Student: The target is a SixA phosphatase family protein from Campylobacter: MKIVYFIRHAKAVHDGTPDFDRGLEQRGFNDARLMAEHLKEKNVKFDKIISSPSKRTMMTAQIFAQVLGHGKNIKEVKELYASSTGRIISVLNDVKDKHGCVAVVGHNEEITEVCELLSDETLGHIPTSGVCAIAFKVASWADVEIGSGKIIYFNSPKKVKNIKNTGNSRIP
The starting nanobody is: EVQLQASGGGLVQAGGSLRLSCAASRSSGVINIMGWYRQAPGKQRELVASIDIVGKAKYPDSVKGRFAISRDNAENTVYLQMNSLKPEDTAVYYCNTRTIKRRDFWGQGTQVTVSS
How does it sit?

Tutor: Mostly against helices. With each chain numbered sequentially, its CDR2 residues Ile53 and Val54 cover the target's Phe29, Gln62, Ile63, Gln66 and Val67, while its Asp52 hydrogen-bonds to Gln66. In CDR1, Arg26 forms a salt bridge with target Asp15, Val30 lies against target Met58 and Met59, and Asn32 hydrogen-bonds to target Gln62. In CDR3, Ile100 also meets Gln62, and Lys101 pairs with target Glu76. All structures and outcomes here are computed predictions, untested by experiment.

Student: What is the net effect of G55L?

Tutor: A predicted gain in binding. Gly55 in CDR2 has no steady contact, whereas leucine just reaches target Arg33, perhaps covering a little of its aliphatic stem. This mutant becomes the reference, our running best.

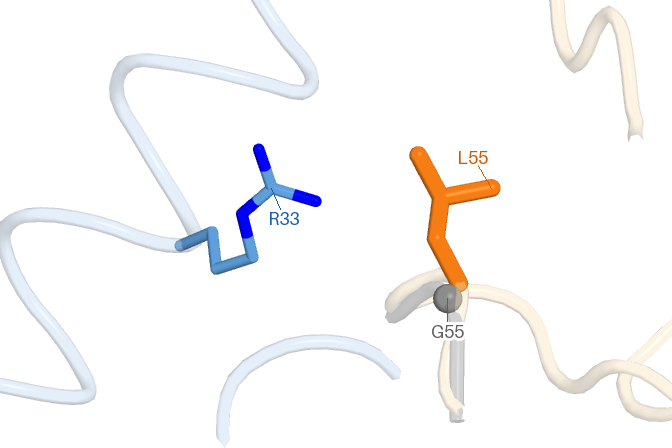
G55L beside target Arg33, with the old side chain gray, the new one orange and target residues blue. In every panel, a dashed line is a polar contact in that particular model; a bond that most other predictions lack is treated as absent in the text.

Student: Before I order V54A, does it hurt binding?

Tutor: No, it is predicted to help. Val54 presses against target Arg33, Ile63, Gln66 and Val67, with a backbone hydrogen bond to Arg33; alanine only grazes them. Binder Asn32 shifts its hydrogen bonding from Gln62 to Gln66, and Arg102 reaches target Asn73, though CDR1 loses some contact with target Lys55 and Met58. A smaller side chain may let the loops settle better. V54A joins the reference.

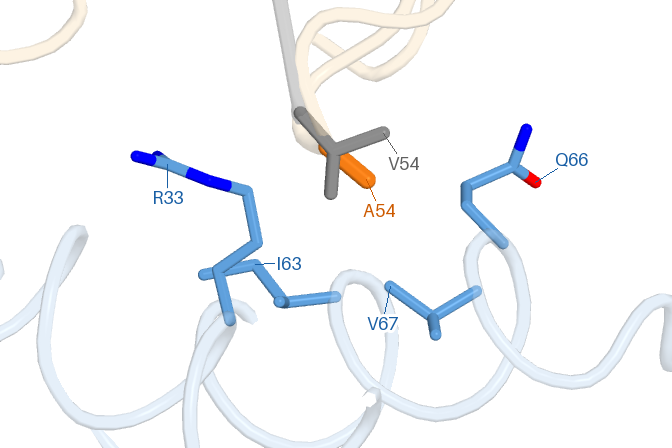
V54A with target Arg33, Ile63, Gln66 and Val67.

Student: Should I prioritize N32Q/L55F?

Tutor: No, predicted binding falls sharply. Asn32 fits against target Gln62 and Gln66, and Leu55 brushes target Arg33, but the mutant cannot be placed reliably. The longer amide or the rigid ring might fit poorly; their effects cannot be separated.

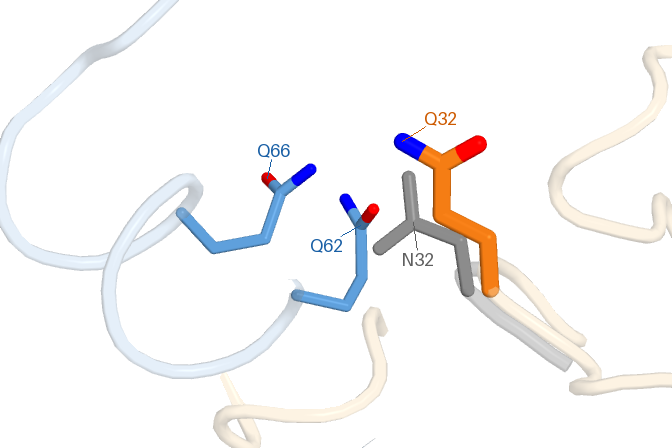
N32Q with target Gln62 and Gln66.

Student: What does L55R do overall?

Tutor: It brings a large predicted loss, with no dependable pose. Leucine lies beside target Arg33, so arginine plausibly brings like charges together.

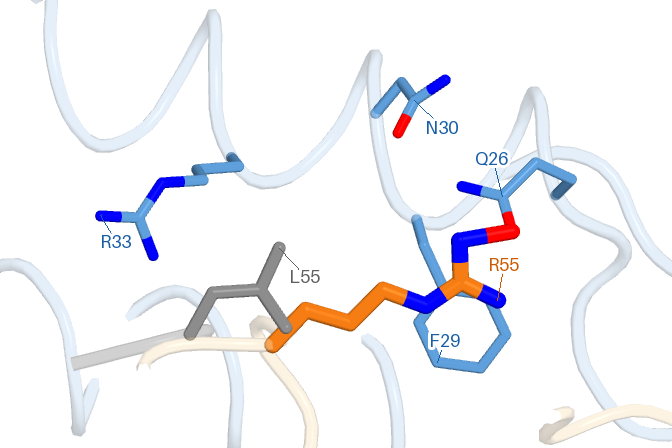
L55R with target Gln26, Phe29, Asn30 and Arg33.

Student: Would I53N/A54S hurt binding?

Tutor: Yes, modelled binding suffers badly. Ile53 rests on target Phe29, Gln62 and Ile63, with binder Ala54 alongside. The new contacts are uncertain, but burying polar groups on this largely hydrophobic patch probably costs more than it returns. Neither substitution can be blamed alone.

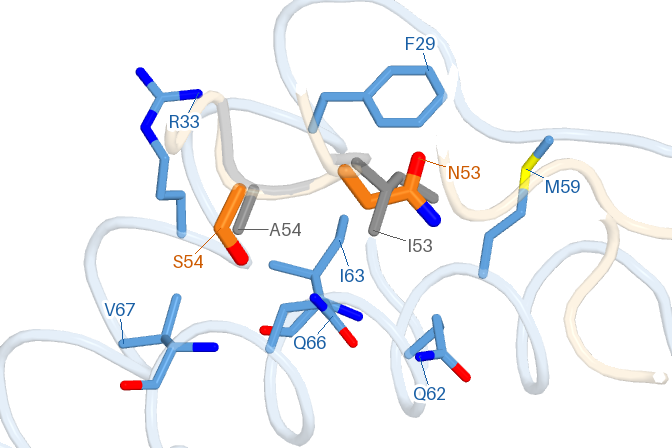
I53N/A54S laid onto the earlier pose, near target Phe29, Gln62, Ile63 and Val67.

Student: Does A54T deserve priority?

Tutor: No, expected binding drops steeply, and no clear pose emerges. Threonine adds a branch and a hydroxyl where alanine skims target Ile63 and Val67, suggesting trouble with bulk, polarity or both.

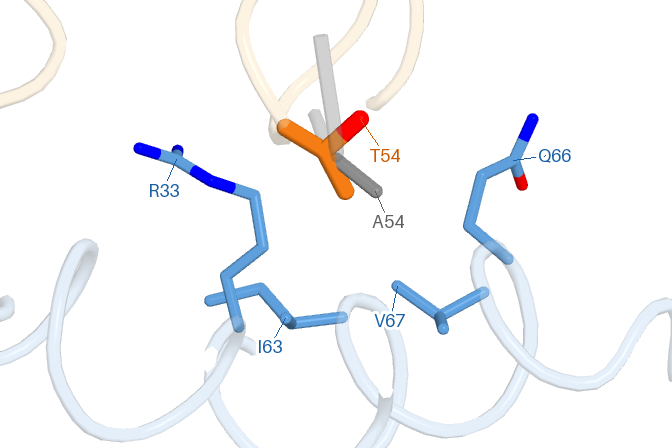
A54T with target Arg33, Ile63, Gln66 and Val67.

Student: What is the net result of D52S/I53K?

Tutor: A large computed loss, leaving the pose unresolved. Serine may be too short to keep Asp52's hydrogen bond to target Gln66, while lysine would put a charge where Ile53 meets target Phe29 and Ile63. Either could be responsible.

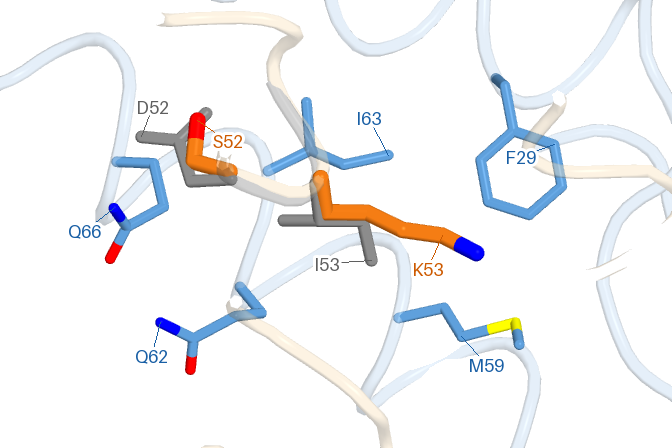
D52S/I53K laid onto the earlier pose, near target Phe29, Ile63 and Gln66.

Student: Before I order S28G/I100R, is there a cost?

Tutor: Yes, a heavy predicted one. Ser28's backbone hydrogen bond to target Lys55 fades to a light touch with glycine. Arg100 keeps isoleucine's contacts with target Met58 and Gln62 and adds a salt bridge to Glu76, but binder Arg102 loses its bond to target Asn73. Glycine may loosen CDR1, or arginine may crowd an already positive CDR3. A new salt bridge does not guarantee improvement.

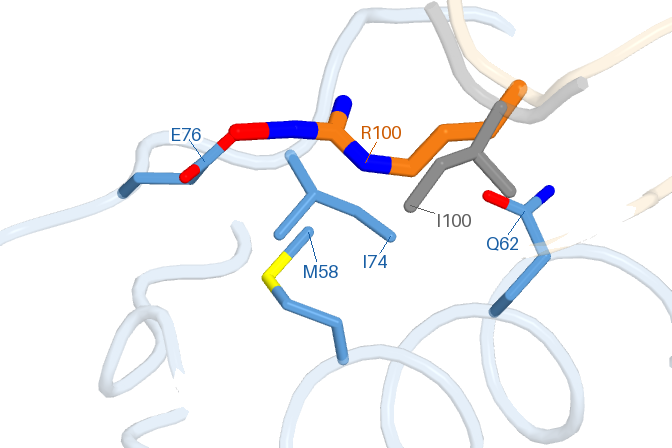
I100R with target Met58, Gln62, Ile74 and Glu76.

Student: Should R26K be high on my list?

Tutor: There is no particular reason; predicted binding is about unchanged. In this reference Arg26 only brushes target Lys55, and lysine does likewise with the same charge. We keep arginine.

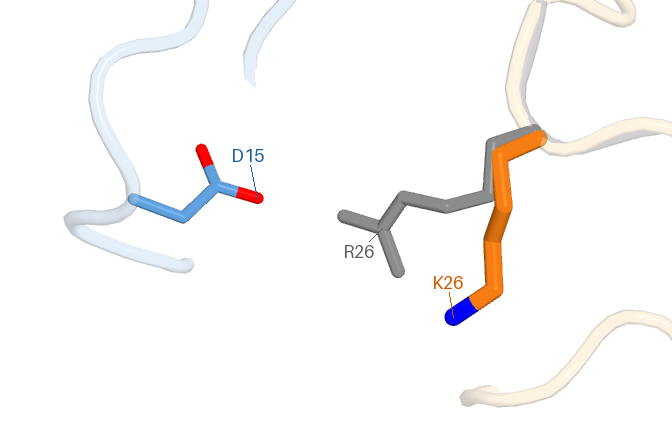
R26K with target Asp15.

Student: How does I53G come out on balance?

Tutor: It gives a large predicted loss and no trustworthy pose, so it is not carried forward. Glycine removes the side chain covering target Phe29, Gln62 and Ile63 and adds flexibility, which suggests that Ile53 is an anchor for the binder.

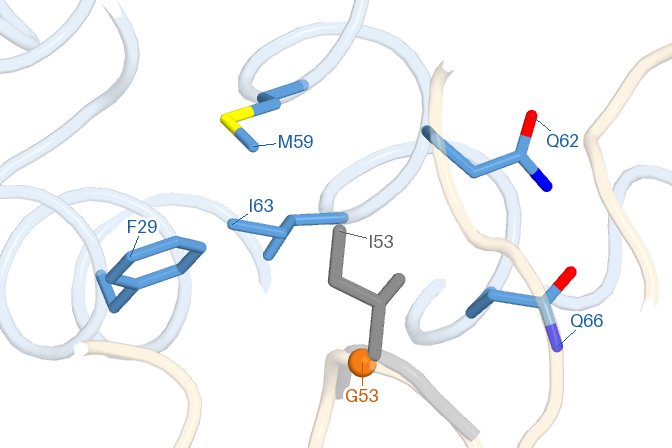
I53G laid onto the earlier pose, near target Phe29, Gln62 and Ile63.

Student: Before I put K101Y/R102Q on the order sheet, does it hurt binding?

Tutor: No, it is predicted to help. In CDR3, Lys101's salt bridge with target Glu76 gives way to a tyrosine that both hydrogen-bonds to that glutamate and lies against it. Arg102's hydrogen bonds to target Asn73 and the Gly71 backbone go, with glutamine only grazing Asn73. Ring packing or reduced positive charge might help, but neither substitution is isolated. Both enter the reference.

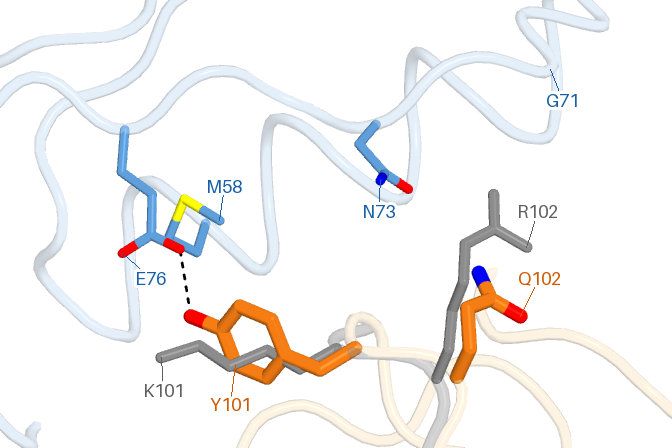
K101Y/R102Q with target Met58, Gly71, Asn73 and Glu76.

Student: Should I prioritize A54R?

Tutor: No, expected binding falls greatly, and the placement becomes uncertain. Alanine's spot beside target Ile63 and Val67 probably cannot hold a long, charged side chain, especially near target Arg33.

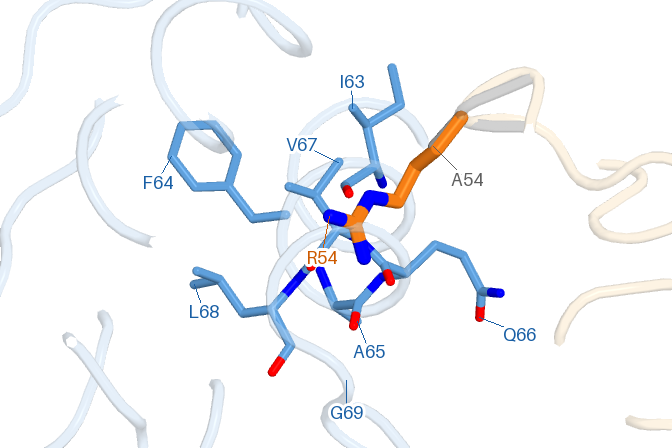
A54R laid onto the earlier pose, near target Ile63, Gln66 and Val67.

Student: What is the net effect of V30I/A54V?

Tutor: A predicted loss. Ile30 extends valine's contact with target Met59 to Lys55 and Met58, and Val54 regains its closer packing and its backbone bond to target Arg33. However, binder Asn32 loses packing on target Gln66, as does Ile100 on Met58. This fits the earlier preference for alanine, though Ile30 may contribute.

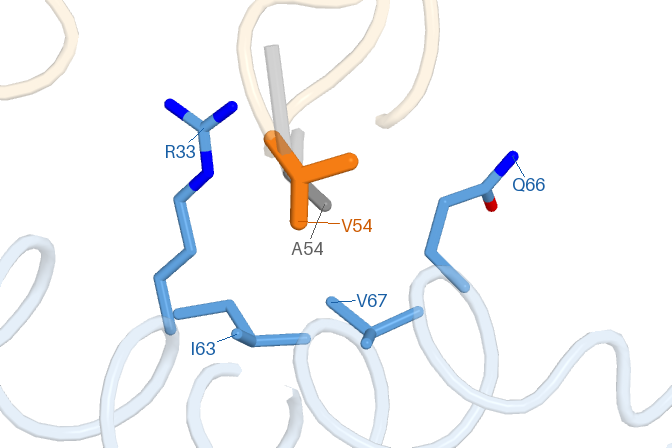
A54V with target Arg33, Ile63, Gln66 and Val67.

Student: Does I100V hurt?

Tutor: No, it is modelled as essentially neutral. Valine keeps target Gln62 but lets go of Met58, which binder Val30 picks up, perhaps compensating. Ile100 stays.

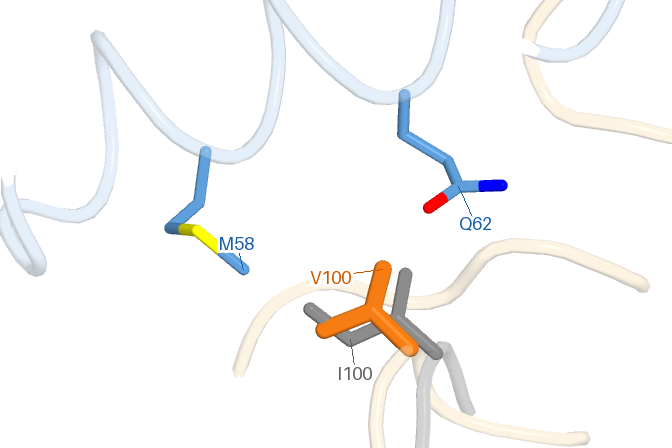
I100V with target Met58 and Gln62.

Student: Is R26Y worth prioritizing?

Tutor: Not particularly; predicted binding hardly moves. Arg26 pairs with target Asp15 in this reference. Tyrosine instead makes a backbone hydrogen bond to target Lys55, while binder Ser28 loses its own. The salt bridge seems dispensable, and the reference stands.

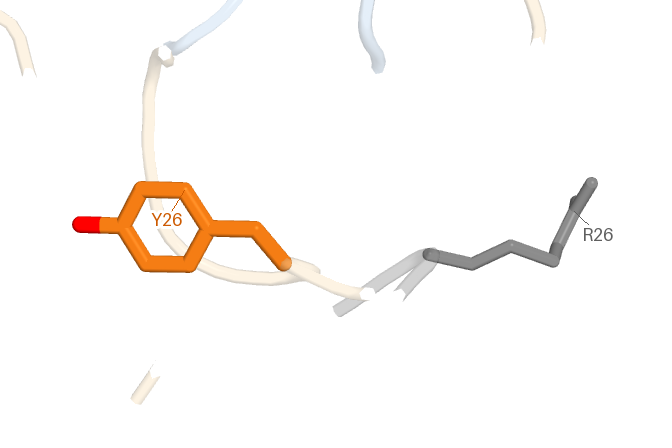
R26Y, with the old binder laid onto the new pose.

Student: Which design is best overall?

Tutor: G55L/V54A/K101Y/R102Q, predicted to bind far better than the start, with a confidently modelled interface: EVQLQASGGGLVQAGGSLRLSCAASRSSGVINIMGWYRQAPGKQRELVASIDIALKAKYPDSVKGRFAISRDNAENTVYLQMNSLKPEDTAVYYCNTRTIYQRDFWGQGTQVTVSS

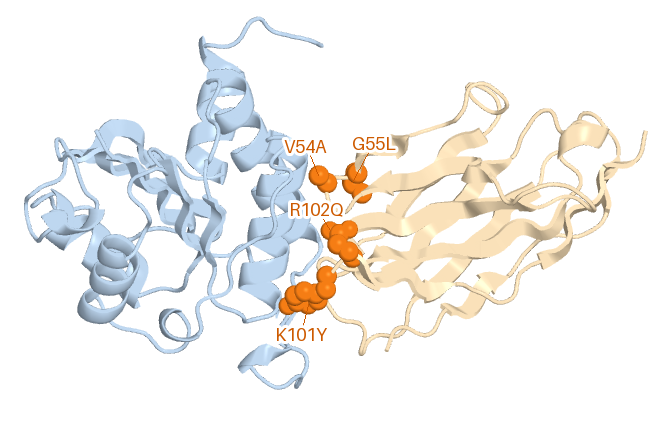
The final complex, with the target pale blue, the binder pale orange and the changed side chains as orange spheres.

Student: What does this target want from a binder?

Tutor: The predictions favor hydrophobic Ile53 against target Phe29 and Ile63, small Ala54 beside it, and leucine at 55 near target Arg33. Around that core, binder Asn32 and Asp52 hydrogen-bond to target Gln66, Val30 and an aliphatic residue at 100 cover the target's methionines, and Tyr101, accompanied by Gln102, engages target Glu76. Binder position 26 is tolerant. The predictions disfavor removing the side chain at 53, enlarging 54, and bringing positive charge or, probably, polar groups into positions 53 to 55.